The surface this binder covers is a mostly greasy patch on a small target domain, built from F14, Y42, I51, I58, V60, F65, M69 and L72. Charged residues sit around it: K68 and R55 are positive, D62 negative. The backbone is also within reach at A50, I51, A59 and M61. The target is a ribosomal protein eL8/eL30/eS12/Gadd45 domain-containing protein from Latilactobacillus. Every structure and every binding outcome here is computed; nothing has been measured.

Target sequence: MLKAIQQSKAKLVFIGSDISPLTKKKLTDKGLFYEIPTTEAYTAAQLTQAIGLHRATIAVMDAGFAKKMITLLG

The binder is a 75-residue minibinder that meets the target with its second and third helices.

Starting design: NEKARLINRLISAVRQIESATSSPRSRRRLRRLIDSLLDLAATTSDREIRREALLTAIRALVKLQELEEEEEEEQ

Co-folded model of the target and the binder:
């Protein structure tokens, strides 16, 4: 996750709203520094249940989908 | 209603394509499904349908990104 933000490959990052505050701060700080939007719209449990895999964070690599999702979450 | 039937069809379509082999056609179909799910989320007034459409779009996007990563590794 941190690599994808640092390289600007991630266009939007979903951060599980219930993950540790330390990890959340690290990711949001990196997002601010590299100008990558982050969102806490869903818990890690919701992301895991939807994906079928344990996922506390998800990176959107497609700029078009990221823009649409940001607008919907806004 | 129509929106509920649409979300169920889109969910079923995503589940079917998740078992498909990576190909330009299957990736294009998956992108179209993501677009349809996001359009549904944008046009519905039902909060549960919007939530399910967005989470299903995220599921499909994760699969699309896995398939695209596999193609990059083969090059």
């Amino acid at each position: 996750m941190l690599k994808a933000i640092q390289q600007s490959k991630a266009k939007l990052v979903f951060i599980g709203s219930d993950i540790s505050p330390l990890t959340k701060k690290k990711l949001t700080d990196k997002g601010l520094f590299y100008e990558i939007p982050t969102t806490e719209a869903y818990t890690a449990a919701q992301l895991t249940q939807a994906i079928g895999l344990h996922r506390a964070t998800i990176a959107v690599m497609d700029a078009g989908f990221a823009k649409k999702m940001i607008t919907l979450l806004g | 209603n129509e929106k509920a039937r649409l979300i169920n069809r889109l969910i079923s379509a995503v589940r079917q394509i998740e078992s498909a082999t990576s190909s330009p056609r299957s990736r294009r179909r998956l992108r179209r499904l993501i677009d349809s799910l996001l359009d549904l989320a944008a046009t519905t007034s039902d909060r549960e349908i919007r939530r399910e459409a967005l989470l299903t779009a995220i599921r499909a996007l994760v699969k699309l990104q896995e398939l695209e990563e596999e193609e990059e590794e083969e090059q």

On helix 2 of the binder, R31 and D35 form salt bridges with the target's D62 and K68, while I34 and L38 lie against F65, K68, M69 and L72. On helix 3, L54, L55, I58, L61 and V62 supply greasy contacts, R59 and Q65 hydrogen-bond through their side chains to target backbone, and E66 pairs with R55. Each trial below edits the running best, which for now is this starting design.

Trial 1 is D35I + L38F + L55V + L61W. In the running best, D35 pairs with K68, L38 covers K68, M69 and L72, L55 touches Y42 and A50, and L61 reaches V60, F65 and M69. The variant's affinity probably sinks far below the running best, which stays as it was. The model finds no dependable placement for this variant, so there are no new contacts to read. Losing the charge partner of K68 may contribute, but four edits moved together.

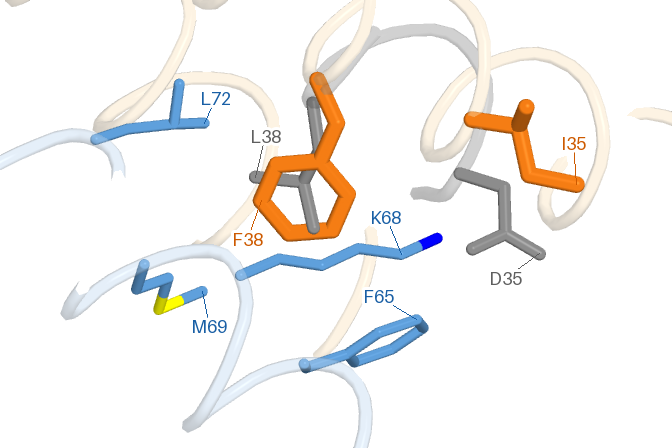
Close-up of L38F and D35I, with the target's F65, K68, M69 and L72 in blue, the old side chains in gray and the new ones in orange. Only one of the repeated predictions is pictured each time, with dashes for its possible hydrogen bonds; the text counts only contacts that most of the models share.

Trial 2 is L38F + A41T + A57V + V62T. L38 again starts on K68, M69 and L72; A41 sits on L72, A57 only grazes M69, and V62 touches I51 and I58 of the target. The model suggests that this set leaves affinity for the target lower than before, so none of it is kept. F38 adds F65 to its contacts and V57 gains M69, but T62 loses the target's I58. Threonine is more polar than valine, which probably suits this greasy spot less well.

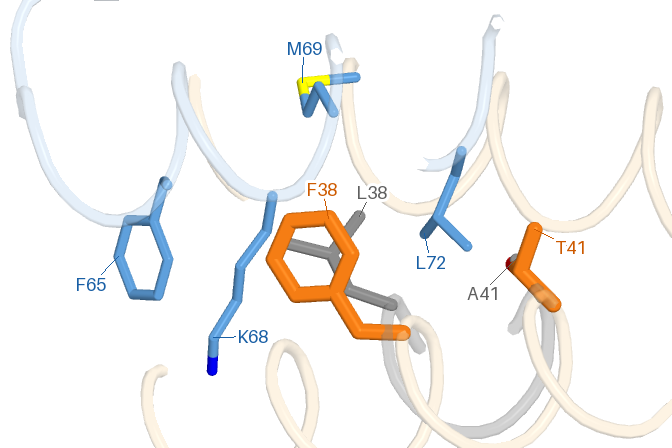
Close-up of L38F and A41T, with the target's F65, K68, M69 and L72.

Trial 3 is R51Q + L55R + A57G + L64F. R51 lightly touches Y42 and Q46, L55 rests on Y42 and A50, A57 brushes M69, and L64 brushes F65. Consider the four together: they tend to worsen binding, by the model's estimate, and are dropped. F64 does settle on F65, but R55 keeps only A50. A likely factor is the charge that arginine brings to a place where leucine met the ring of Y42.

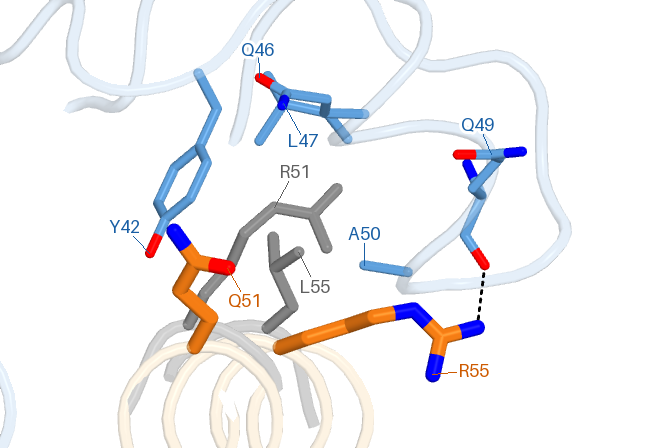
Close-up of L55R and R51Q, with the target's Y42, Q46, L47, Q49 and A50.

Trial 4 is L38N + L54S + L55V + V62G. The old side chains are all greasy: L38 on K68, M69 and L72, L54 on L73, L55 on Y42 and A50, V62 on I51 and I58. The predicted change in binding is a large decrease, and the running best stands. No trustworthy pose emerges. The set strips away much of the binder's greasy surface, which probably explains the fall, though not which edit matters most.

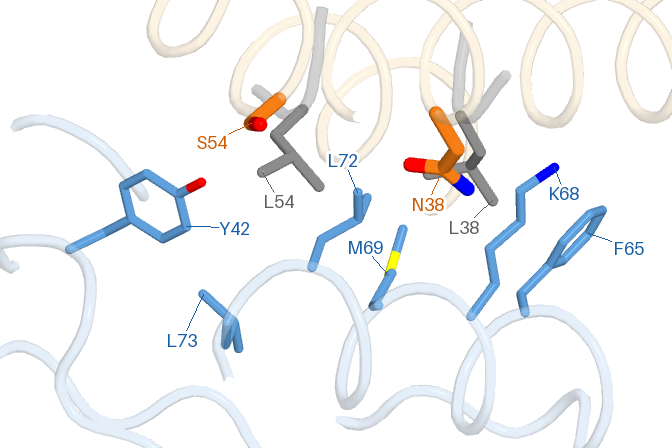
Close-up of L38N and L54S, with the target's Y42, F65, K68, M69, L72 and L73.

Trial 5 is D35I + L55V + V62Q + L64M. D35 holds K68 by a salt bridge, L55 covers Y42 and A50, V62 covers I51 and I58, and L64 grazes F65. For this variant, the predicted binding affinity declines, and the edits are discarded. V55, Q62 and M64 keep their predecessors' contacts, while I35 turns to F65. The clearest loss is the charge pair with K68, a plausible reason for the result.

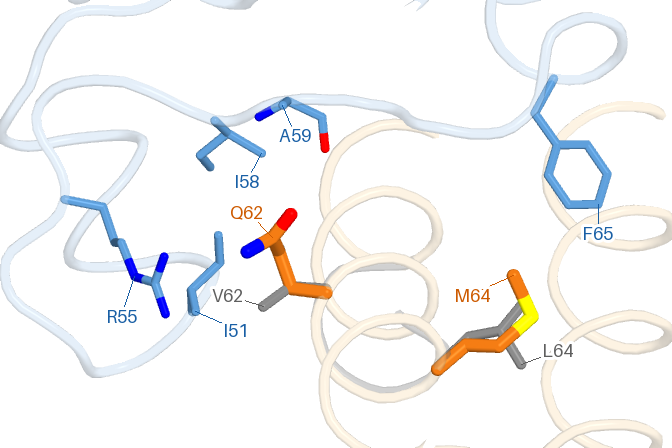
Close-up of V62Q and L64M, with the target's I51, R55, I58, A59 and F65.

Trial 6 is D35N + L54K + L55F + L61A. D35 pairs with K68, L54 touches L73, L55 touches Y42 and A50, and L61 spans V60, F65 and M69. The variant's affinity probably sinks below the running best, which carries on unchanged. N35 still hydrogen-bonds to K68, K54 reaches the backbone of L72 with its side chain, and F55 adds Q46. A61, however, is left grazing F65 and M69, probably because alanine is too small to replace leucine there.

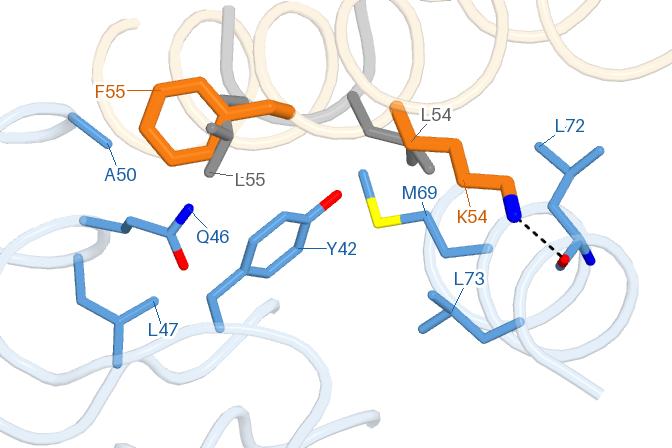
Close-up of L55F and L54K, with the target's Y42, Q46, L47, A50, M69, L72 and L73.

Trial 7 is I34W + R51T. I34 lies on F65, and R51 makes light contact with Y42 and Q46. The model suggests that I34W + R51T leaves affinity lower than before, so both are set aside. W34 actually extends its contacts to K68 and M69, and T51 touches what R51 did. The contacts don't explain the drop.

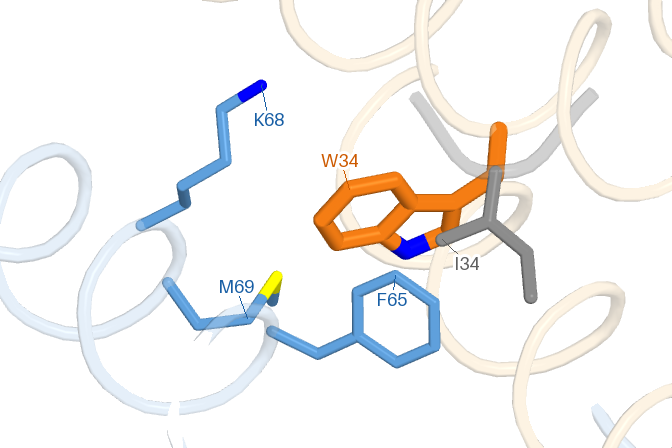
Close-up of I34W, with the target's F65, K68 and M69.

Trial 8 is L38Q + L55Q. L38 covers K68, M69 and L72, and L55 covers Y42 and A50. Consider this pair, which tends to worsen binding in the model; neither edit is kept. The side chain of Q38 gains a hydrogen bond to the backbone of F65 but loses M69, Q55 loses A50, and the D35 salt bridge with K68 disappears. Polar glutamine is probably a poor substitute for leucine on so greasy a surface.

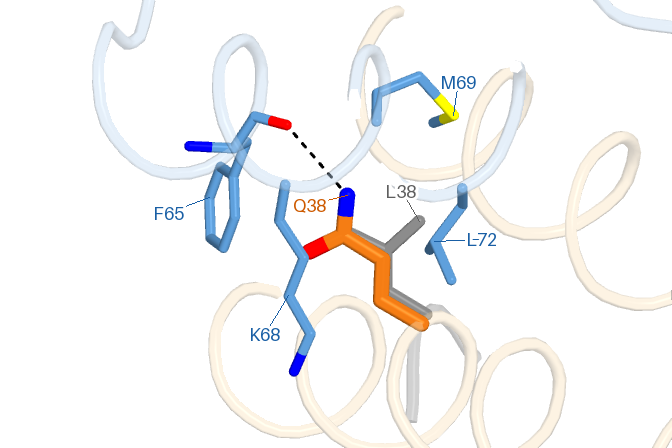
Close-up of L38Q, with the target's F65, K68, M69 and L72.

Trial 9 is A42G + L54M. A42 barely meets L72, and L54 rests on L73. The predicted change in binding is an increase, so both edits are carried forward into a new running best. G42 touches L72 as lightly as before, while M54 now reaches M69 and L72 as well as L73. Methionine's long, greasy side chain probably helps, though the two edits were never tried apart.

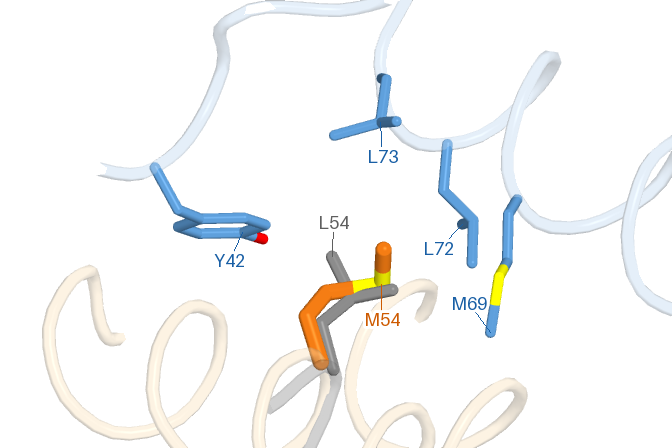
Close-up of L54M, with the target's Y42, M69, L72 and L73.

Trial 10 is I34Y + M54I. I34 sits on F65, and the newly added M54 on M69, L72 and L73. For this variant, the predicted affinity declines sharply, and the running best keeps I34 and M54. Y34 gains M69 and a side-chain hydrogen bond to the backbone of F65, and I54 adds Y42. Against those gains, R31 loses its salt bridge with D62, which may be part of the cost; the contacts alone don't account for so large a fall.

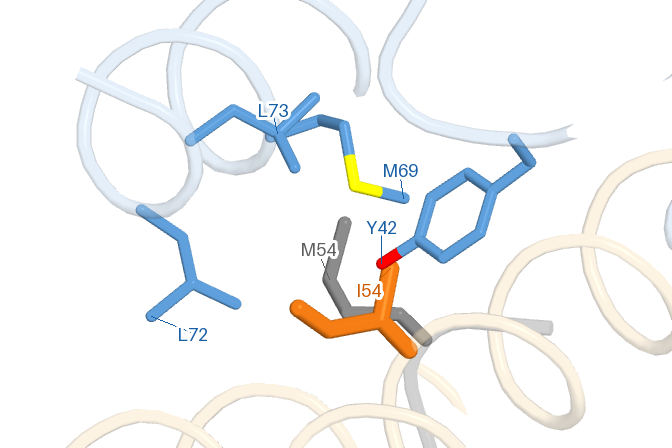
Close-up of M54I, with the target's Y42, M69, L72 and L73.

Trial 11 is L38K + M54G. L38 covers K68, M69 and L72, and M54 covers M69, L72 and L73. The variant's affinity probably sinks far below the running best, which is retained. The model gives no reliable pose. Lysine would put a positive charge near K68, and glycine has no side chain to offer; either could plausibly hurt.

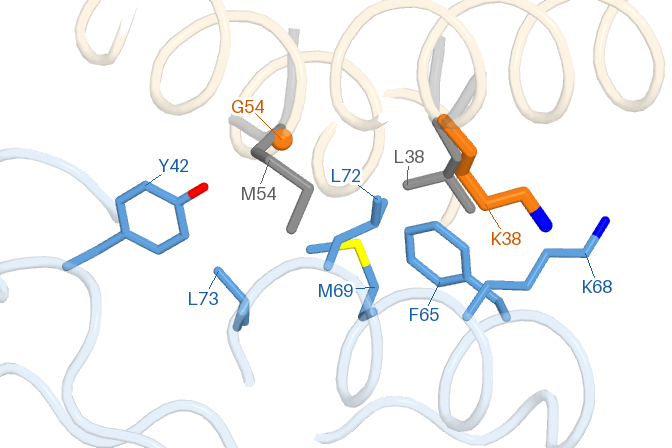
Close-up of L38K and M54G, with the target's Y42, F65, K68, M69, L72 and L73.

Trial 12 is A57M + E66Y. A57 only skims M69, while E66 pairs with R55. The model suggests that A57M + E66Y leaves affinity lower than before, and both are dropped. M57 gains a firm contact with M69, but L38 gives up M69 and L72, M54 gives up M69, and Y66 has no lasting contact. The larger side chain at 57 may be crowding its neighbors.

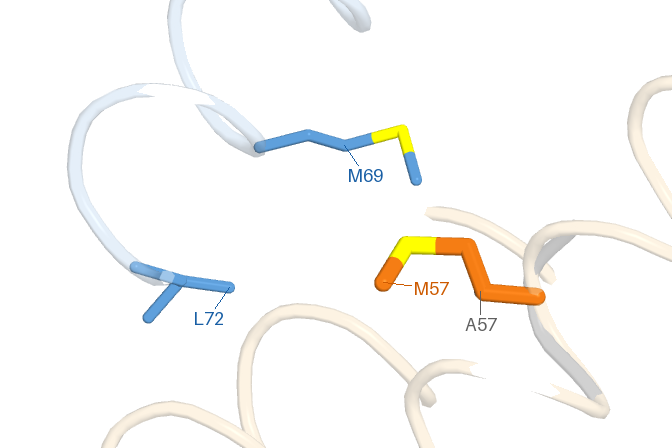
Close-up of A57M, with the target's M69 and L72.

Trial 13 is L38S + M54F. L38 spans K68, M69 and L72; M54 spans M69, L72 and L73. Consider the two together: they tend to worsen binding, the model predicts, and the running best is unchanged. F54 spreads onto F14 and Y42 too, but S38 keeps only K68. Serine is probably too small and polar to do leucine's work.

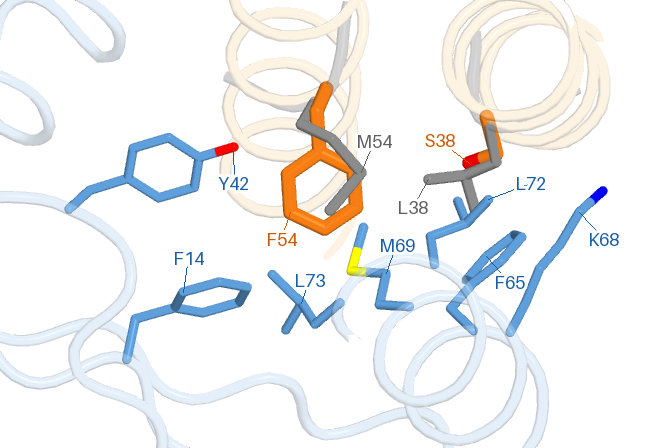
Close-up of M54F and L38S, with the target's F14, Y42, F65, K68, M69, L72 and L73.

Trial 14 is E52R + E74A. Neither glutamate has a steady contact with the target. The predicted change in binding is an increase, and both edits join the running best. R52 and A74 don't touch the target steadily either, so the contacts offer no explanation.

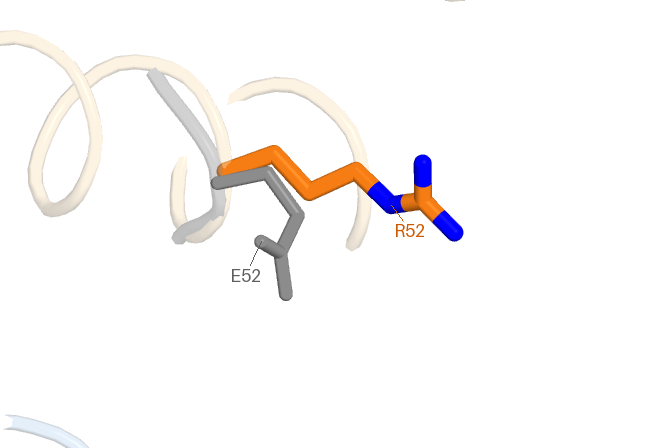
Close-up of E52R, with no target residue near enough to be drawn.

Trial 15 is K3H + T21R + L61I + E72A. Only L61 is at the interface, on V60, F65 and M69. For this variant, the predicted binding affinity improves, and all four edits are carried forward. I61 keeps the same contacts, and the binder's I58 gains M69, although E66 loses its salt bridge with R55. Isoleucine is as greasy as leucine, so it plausibly fits here, but the source of the gain can't be pinned down.

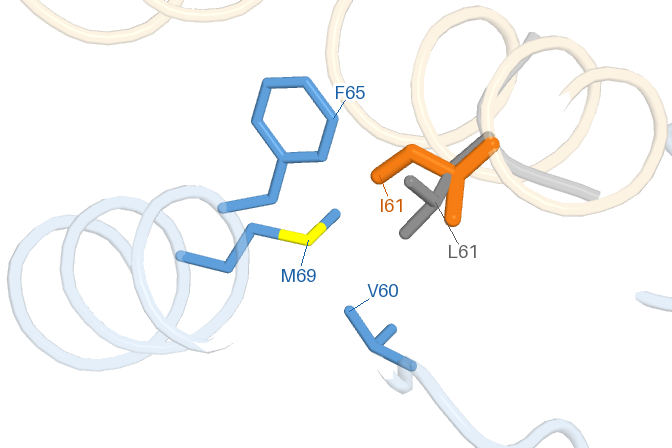
Close-up of L61I, with the target's V60, F65 and M69.

Trial 16 is M54V + L55S + I58M + I61S. M54 touches M69, L72 and L73; L55 touches Y42, Q46 and A50; the binder's I58 touches F14, Y42, M69 and the target's own I58; I61 touches V60, F65 and M69. The variant's affinity probably sinks far below the running best, which holds. M58 picks up L47 but loses M69, V54 loses M69 and L73, and S55 and S61 make only faint contact. Two small, polar serines in greasy positions are a likely cause.

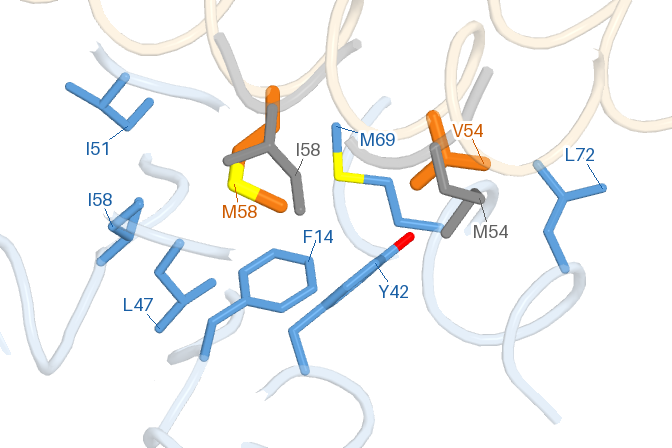
Close-up of I58M and M54V, with the target's F14, Y42, L47, I51, I58, M69 and L72.

Trial 17 is A41L + K63R. A41 lightly touches L72, and K63 has no steady contact. The model suggests that A41L + K63R leaves affinity lower than before, so neither is adopted. L41 meets L72 more fully and M54 adds Y42, but the binder's I58 loses M69. A bulkier side chain at 41 may disturb its surroundings, though that is only a guess.

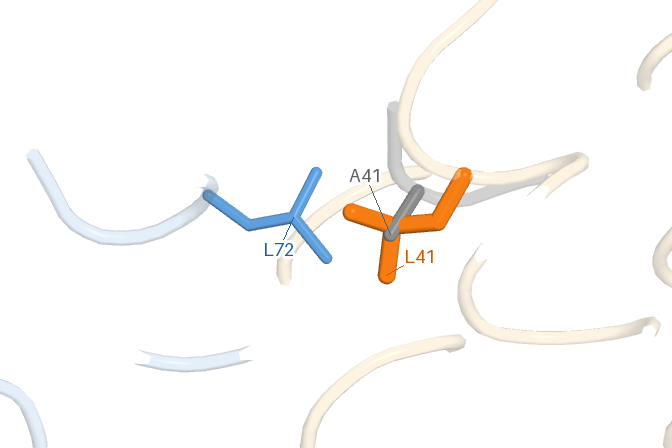
Close-up of A41L, with the target's L72.

The overall best is therefore the design from trial 15, carrying K3H, T21R, A42G, E52R, L54M, L61I, E72A and E74A. Its predicted affinity is far better than the starting design's.

Final design: NEHARLINRLISAVRQIESARSSPRSRRRLRRLIDSLLDLAGTTSDREIRRRAMLTAIRAIVKLQELEEEEAEAQ

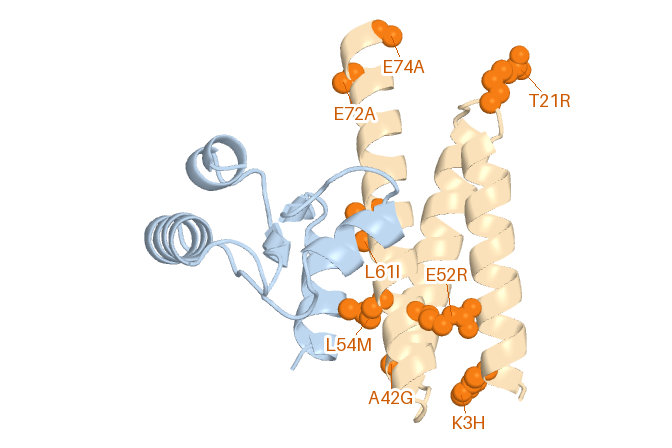
The whole final complex, with the target in pale blue, the binder in pale orange and the side chains that differ from the start as orange spheres.

What the predictions favor on this target is a greasy core framed by a few polar anchors. Binder positions 38, 54, 55, 58, 61 and 62 carry that core. Leucine at 38 and 55, isoleucine at 58 and valine at 62 outlasted every replacement tried, polar or greasy, though always in sets of edits. Position 54 favors methionine, and 61 accepts leucine or isoleucine, while its tryptophan, alanine and serine versions all sat in weaker sets. Isoleucine at 34 also held against larger aromatic residues.

Around the core, an aspartate at 35 suits K68, and R31 suits D62. R59 and Q65, never edited, reach the target's backbone. The E66 pairing with R55 looks less essential, since the final design lacks it.

The things to avoid are polar or charged side chains in the core and, more tentatively, extra bulk at 41 and 57. More contact is no guarantee either: several variants gained it and were still predicted to bind less well. Finally, edits away from the interface accompanied predicted gains that the contacts cannot explain, so they deserve testing one at a time.